# Fitting an antibody to an acidic protein with oily patches

How do you grip a surface where acidic side chains sit right beside greasy ones? Carboxylates and exposed backbone need water or a hydrogen-bond partner, while nonpolar patches favor a snug cover. That is the problem posed by this DUF1508 domain-containing protein from Burkholderiales.

The target: MIVRFNIDPFEDGQFEYRVTHEGEDLFADAGLSGIEECIAAATDGLGRDAVAAEVAYKGIVSGTYALASLALVSAQIAEHALQTTTAIEEVSHTRDADS

The starting antibody Fv: VH: QVQLVQSGAEVKKPGSSVKVSCKASGGNFRSSTIGWVRQAPGQGLEWVGSVLPILSTTNYARKFQGRVTITADKSSNIAYMELTSLRFEDTAVYYCAREKLYTVRTDGGYISTVMDVWGQGTTVTVSS VL: QSALTQPPSASGSPGQSVTISCTGTYNEGRRYNPASWYQQHAGKVPKLMIFEVNKRPSGVPDRFSGSKSGNTASLTVSGLQAEDEADYYCSSGGGIHTKIVFGGGTKLTVL

Co-folded model of the target and the binder:
Amino acid sequence: MIVRFNIDPFEDGQFEYRVTHEGEDLFADAGLSGIEECIAAATDGLGRDAVAAEVAYKGIVSGTYALASLALVSAQIAEHALQTTTAIEEVSHTRDADS
Amino acid sequence: QVQLVQSGAEVKKPGSSVKVSCKASGGNFRSSTIGWVRQAPGQGLEWVGSVLPILSTTNYARKFQGRVTITADKSSNIAYMELTSLRFEDTAVYYCAREKLYTVRTDGGYISTVMDVWGQGTTVTVSS
Amino acid sequence: QSALTQPPSASGSPGQSVTISCTGTYNEGRRYNPASWYQQHAGKVPKLMIFEVNKRPSGVPDRFSGSKSGNTASLTVSGLQAEDEADYYCSSGGGIHTKIVFGGGTKLTVL
Repeated sequence: MIVRFNIDPFEDGQFEYRVTHEGEDLFADAGLSGIEECIAAATDGLGRDAVAAEVAYKGIVSGTYALASLALVSAQIAEHALQTTTAIEEVSHTRDADS
Repeated sequence: QVQLVQSGAEVKKPGSSVKVSCKASGGNFRSSTIGWVRQAPGQGLEWVGSVLPILSTTNYARKFQGRVTITADKSSNIAYMELTSLRFEDTAVYYCAREKLYTVRTDGGYISTVMDVWGQGTTVTVSS
Repeated sequence: QSALTQPPSASGSPGQSVTISCTGTYNEGRRYNPASWYQQHAGKVPKLMIFEVNKRPSGVPDRFSGSKSGNTASLTVSGLQAEDEADYYCSSGGGIHTKIVFGGGTKLTVL
């Protein structure tokens, strides 16, 4: 089974995550200090039946990762999520300015 | 619509075990957290624990850890609560309920869980 | 002791308004923030009346309203009717590995 980690900015420089499957919220938390901390907390909540998670930051998917990768390289996954969203937002901003 | 139908009343002796079932119809059982709440005669509501079937994850009230096991059968849409080493104080009505998550968005926002659909309750009487 | 404190009883006459309070305490390194209310008539199953502090499920009359100030939630029943006589419970909980807590309950009597 593959779930999605939906990570979003929250108040005061904090973050929230929601873990979803087929559009249904499974569990969530808020007030976390960063994207990596959201990945770590969401991974801890998965139990034994999940095999992978799709990581989305601000609605933009950056990749799908096996459970072992989520646990071992969470910092790299968080950085890639930030970079992917930043790059797409920069492209969108440039196109709005040119129109 | 989601409906929850529970197993019938039980009379048990101290030191024995009870297993209460909760069958869900309608909705998406696999992705719905099922909580268990008990109410002793003349007392308030007390959360026992919860299970999320799709991930097989459980969360138990500290008071019941070591005595309670909550499970779910995704193929039949039935959740179970088993309570062991029964005492007279375990005499209560046991409810199952579907939980839903909400984010309360205010300054210092937080996650809130509610029980929006309840089973009819199962009376468990512990008597010698 | 519950982490959510309610008065044990409240009363009002038909047509009046009654407000029931629920105060969350700081317990075990966590602040409990009440956000939901349940009604239970004698011998019946609990029913969700208020969620997200002030929202009503479909089928709940608009004379039931919720509010919050700090860590105190309030349930107000206006236009009090005989059928409103019941026990009322506030609740808090949410997030990963979060325990669910109910208040001790308030018995509402309609005089």

Every complex here is a computed model, and every binding outcome is a prediction drawn from it, with nothing measured. Antibody residues carry VH or VL and are numbered sequentially along each chain; all other residues are the target's. Each variant makes one swap in the best design so far and is compared with it.

## VL CDR3 and the central strand

VL Gly95 only grazes Ala28, on a target strand. Should p.Gly95Asn be considered a gain-of-binding variant? Yes, it is predicted to gain binding, and we keep it. The asparagine rests on Phe27 and hydrogen-bonds to the Ala28 backbone, probably supplying a partner that glycine cannot.

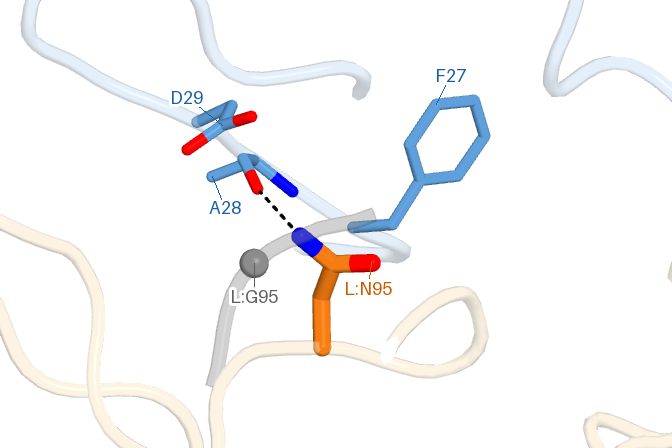
VL p.Gly95Asn near Phe27, Ala28 and Asp29, with the old side chain gray, the new one orange and the target's residues blue. Each close-up shows one of several predicted models, with close polar atoms joined by dashes; the description keeps to bonds found in a majority of the models.

With VL Asn95 now touching Phe27 and Ala28, would p.Asn95Phe be a gain or a loss? A predicted loss. The ring merely brushes Ala28 and Asp29, and the hydrogen bond is gone. Polar fit seems to matter more than bulk, so asparagine stays.

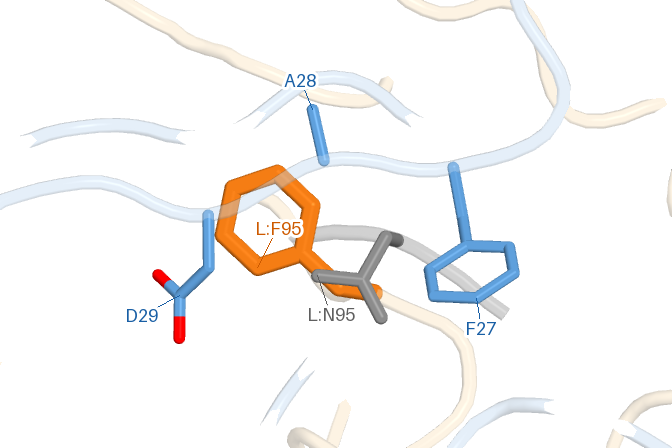
VL p.Asn95Phe near Phe27, Ala28 and Asp29.

## The VH CDR2 and CDR3 loops

VH Leu55, in CDR2, lies against Met1, Leu26 and Phe27. True or false: p.Leu55Ser would cost the antibody some binding. True, and the predicted loss is large. No reliable pose emerges, so we cannot read new contacts, but serine is probably too small and polar for this patch.

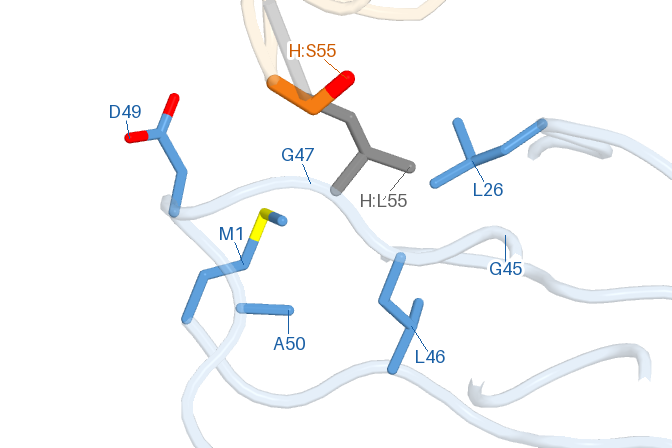
VH p.Leu55Ser laid onto the earlier design's pose, near Met1, Leu26, Leu46 and Asp49.

Should p.Leu55Asn, replacing the same VH leucine on that nonpolar trio, count as a gain-of-binding variant? No, predicted binding falls sharply, and the pose is again uncertain. Asparagine is close to leucine in size, which suggests that greasiness is what matters. Leucine stays.

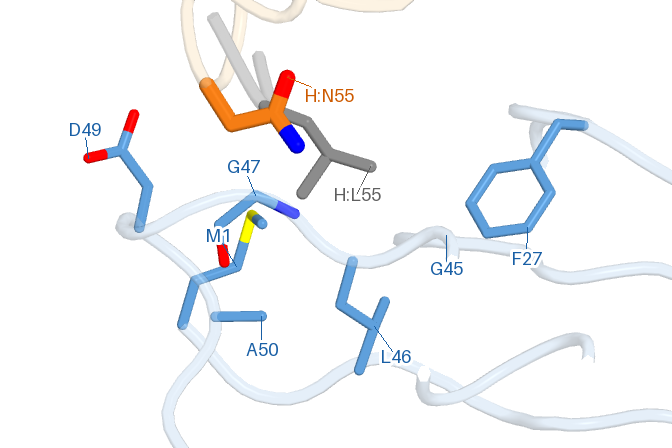
VH p.Leu55Asn laid onto the earlier design's pose, near Met1, Phe27, Leu46 and Asp49.

In CDR3, VH Gly108 skims Phe10 and Glu11. Would p.Gly108Arg be a gain or a loss? Neither one, in the model, so we leave it out. The arginine only grazes Gln14 and forms no salt bridge with Glu11, so its charge apparently goes unused.

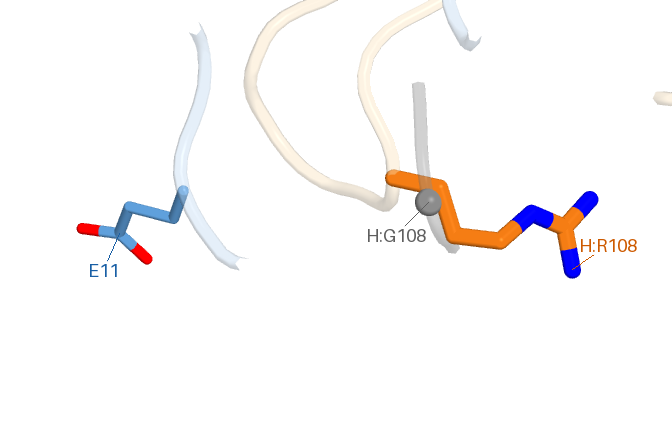
VH p.Gly108Arg near Glu11.

Back in CDR2, VH Leu52 sits on Leu26. True or false: p.Leu52Tyr would weaken binding. True, the expected loss is large, and we drop the swap. The antibody finds no convincing pose, perhaps because a rigid ring cannot fit where leucine does.

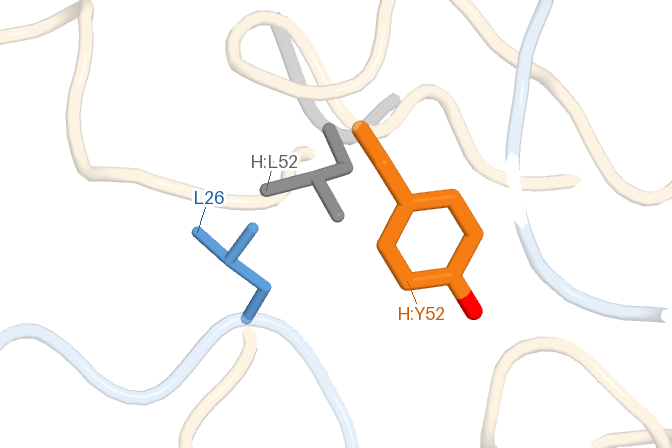
VH p.Leu52Tyr near Leu26.

VH Gly109, in CDR3, makes only glancing contact with Phe10 and Glu11. Should p.Gly109Asp be considered a gain-of-binding variant? No, predicted binding is neutral, and glycine stays. The aspartate has no lasting target contact, which may explain why another acid is tolerated. Elsewhere, VH Ser56 meets Arg48 and VL Asn95 meets Asp29, without net benefit.

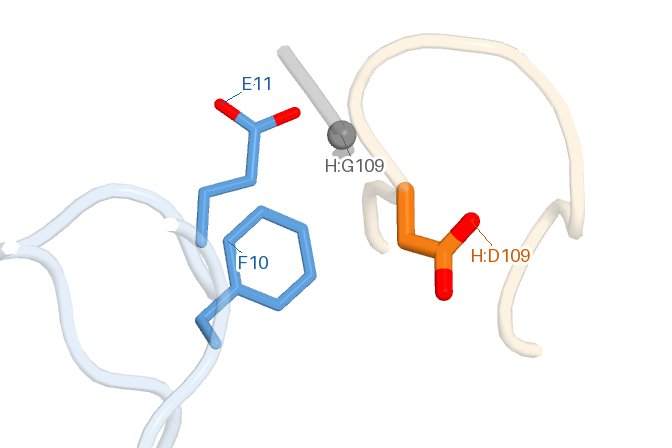
VH p.Gly109Asp near Phe10 and Glu11.

## VL CDR3 and the target's helix

VL Ile100 has no steady contact with the target. Would p.Ile100Trp be a gain or a loss? A large predicted gain, which we carry forward. Tryptophan makes no steady contact either, but VH Thr57 gains a hydrogen bond to the Gly47 backbone, VH Leu101 reaches Ala28, and VH Ile111 reaches Glu16. The ring may act indirectly, bracing the antibody's loops.

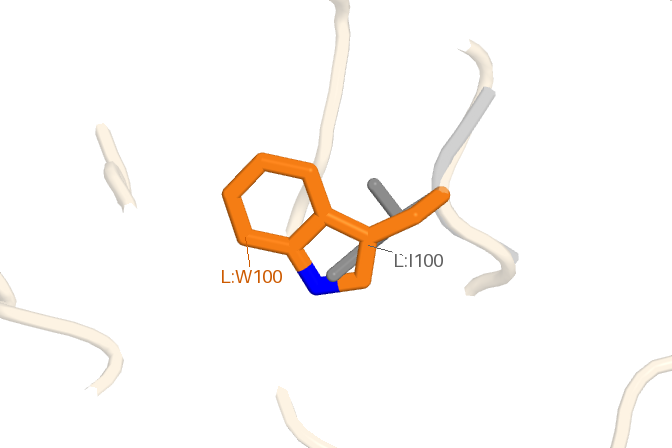
VL p.Ile100Trp, with the old binder laid onto the new pose and no target residue close enough to draw.

VL His97 hydrogen-bonds to Tyr17 and lies against Phe27 and the helix residues Ala41 and Gly45. True or false: p.His97Val would cost some binding. False; it gains predicted binding and joins the best design so far. Valine gives up the hydrogen bond and nestles against Phe27, Ala41 and Asp44, while VH Leu52 picks up Phe27 and VH Ser56 picks up Arg48. A compact nonpolar group may let the surfaces settle together.

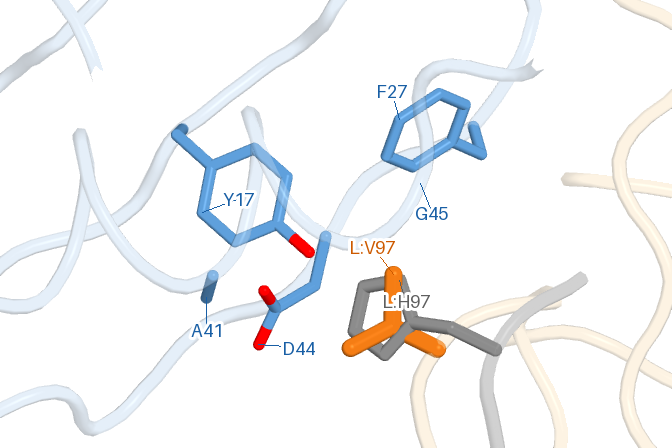
VL p.His97Val among Tyr17, Phe27, Ala41, Asp44 and Gly45.

## Around the strand from Glu24 to Asp29

VH Asn28, in CDR1, hydrogen-bonds to Glu24. Should p.Asn28Thr be considered a gain-of-binding variant? No, computed binding is about the same, so asparagine stays. Threonine hardly reaches Glu24, suggesting that the bond is worth little, perhaps because water can replace it.

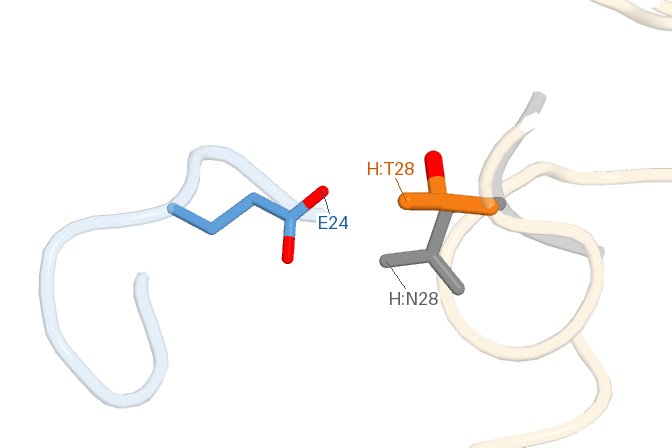
VH p.Asn28Thr near Glu24.

VL Val97 is tucked against Phe27, Ala41 and Asp44. Would p.Val97Tyr be a gain or a loss? A large predicted loss, so we keep valine. Yet tyrosine retains those neighbors, adds Gly45, and both touches and hydrogen-bonds to Tyr17 and Asp29. The contacts alone do not explain the result. Since histidine also trails valine, a polar ring may be awkward to bury here.

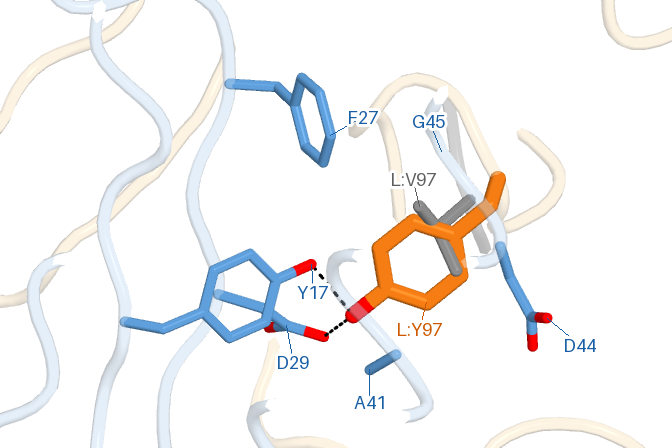
VL p.Val97Tyr among Tyr17, Phe27, Asp29, Ala41, Asp44 and Gly45.

VH Leu101, in CDR3, covers Asp25, Phe27 and Ala28. True or false: p.Leu101Arg would cost some binding. True, the model loses binding, and leucine stays. Arginine still touches Asp25 and Phe27 and hydrogen-bonds to the backbone of Asp25 and Leu26. But it forms no salt bridge and leaves Ala28, while VH Ile111 leaves Glu16. Those bonds probably cannot repay the cost of burying a charge.

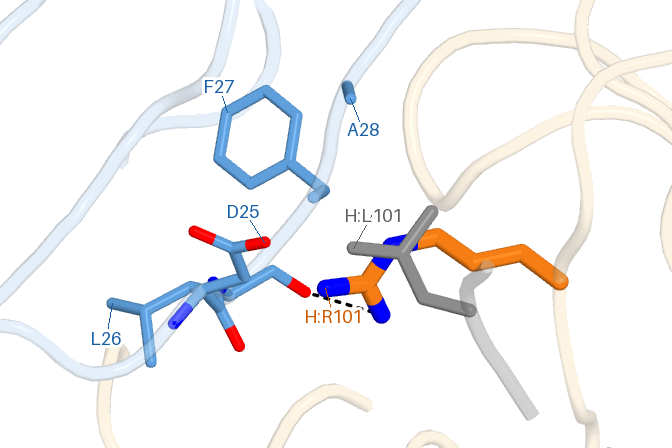
VH p.Leu101Arg along Asp25, Leu26, Phe27 and Ala28.

## VL CDR3, VH CDR2 and the loop after the helix

VL Lys99 makes no lasting contact with the target. Should p.Lys99Gly be considered a gain-of-binding variant? Yes, it gains predicted binding, and we adopt it. Glycine stays clear of the target too, but VH Leu55 trades its contacts with Met1 and Phe27 for a backbone-to-backbone hydrogen bond with Asp49. Glycine's flexibility may let the antibody reseat itself, though the contacts do not show how.

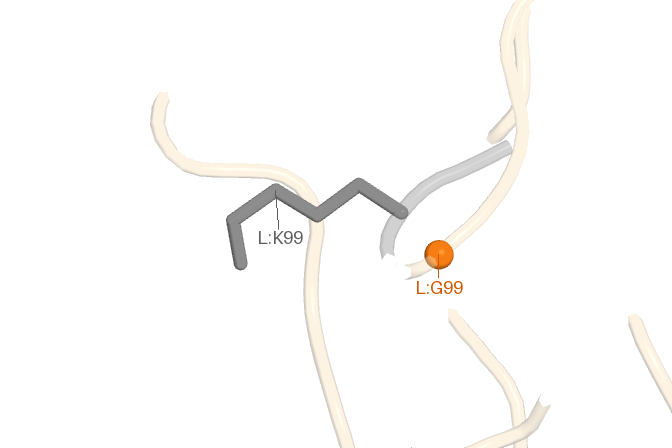
VL p.Lys99Gly, with no target residue close enough to draw.

VH Thr57 rests on Gly45 and hydrogen-bonds to the backbone of Gly45 and Gly47. Would p.Thr57Leu be a gain or a loss? A large predicted loss, so threonine stays. Leucine still touches Gly45 but loses the hydrogen bonds. VH Leu55 returns to Met1 and Phe27 and gives up its Asp49 bond, and VL Val97 leaves Asp44. The threonine hydroxyl likely anchors CDR2 at the end of the helix.

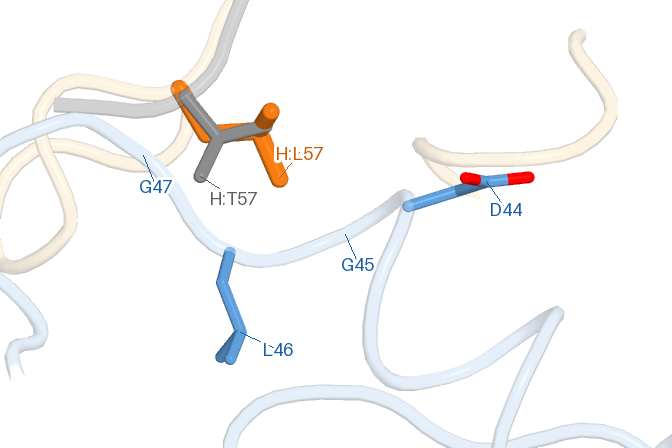
VH p.Thr57Leu near Asp44, Gly45, Leu46 and Gly47.

## The rim near Gln14 and Glu16

VL Arg31, in CDR1, just brushes the target's Gly31. True or false: p.Arg31Thr would cost some binding. False; predicted binding is retained without improving, so we leave the swap out. Threonine grazes Gln14, and VH Leu55 regains Met1. Neither residue at this position seems close enough to matter much.

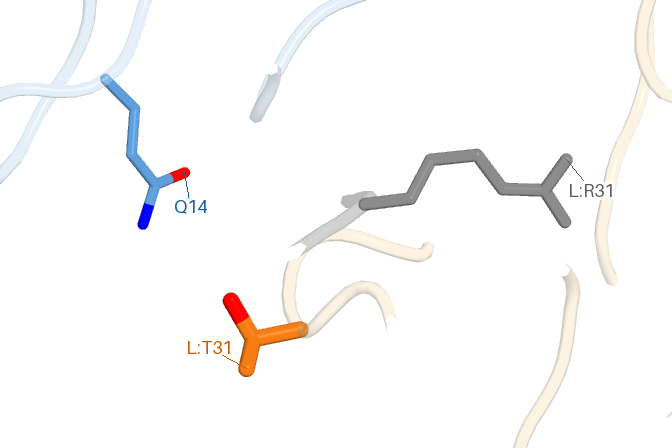
VL p.Arg31Thr near Gln14, with the old binder laid onto the new pose.

VH Tyr110, in CDR3, makes a backbone hydrogen bond to Glu16. Should p.Tyr110Ser be considered a gain-of-binding variant? No, modeled binding is neutral, and tyrosine stays. Serine has no steady target contact, while VH Leu55 again picks up Met1. The Glu16 bond appears dispensable.

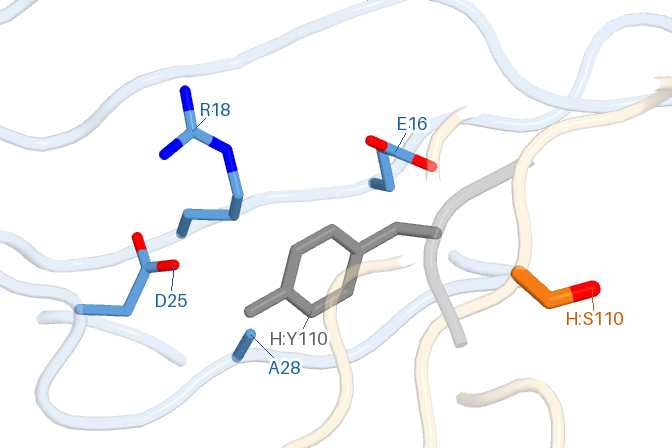
VH p.Tyr110Ser near Glu16, Arg18, Asp25 and Ala28.

## What this target wants

The best design overall carries VL p.Gly95Asn/p.His97Val/p.Lys99Gly/p.Ile100Trp, all in CDR3. It is predicted to bind far better than the start, with a confidently modeled interface.

Its sequence: VH: QVQLVQSGAEVKKPGSSVKVSCKASGGNFRSSTIGWVRQAPGQGLEWVGSVLPILSTTNYARKFQGRVTITADKSSNIAYMELTSLRFEDTAVYYCAREKLYTVRTDGGYISTVMDVWGQGTTVTVSS VL: QSALTQPPSASGSPGQSVTISCTGTYNEGRRYNPASWYQQHAGKVPKLMIFEVNKRPSGVPDRFSGSKSGNTASLTVSGLQAEDEADYYCSSGGNIVTGWVFGGGTKLTVL

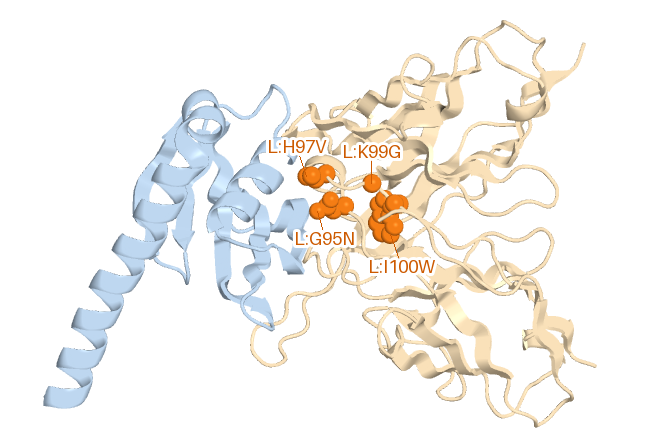
The whole final complex, with the target pale blue, the binder pale orange and the side chains that differ from the start as orange spheres.

The predictions favor a nonpolar cover over Leu26, Phe27 and their neighbors: leucine at VH 52, 55 and 101, and compact valine at VL 97. They also favor small polar side chains that meet exposed backbone, with VL Asn95 at Ala28 and VH Thr57 at Gly45 and Gly47. Behind the contact surface, they prefer tryptophan at VL 100 and glycine at VL 99, apparently for how these position the loops.

The swaps to avoid, by these predictions, put tyrosine at VH 52 or VL 97, a polar group at VH 55, arginine at VH 101, or a greasy side chain in place of either backbone partner. The changes tried at VH 28, 108, 109 and 110 and VL 31 make little difference. Acidic as the target is, neither added arginine helps; the models favor matching each side chain to the patch directly beneath it.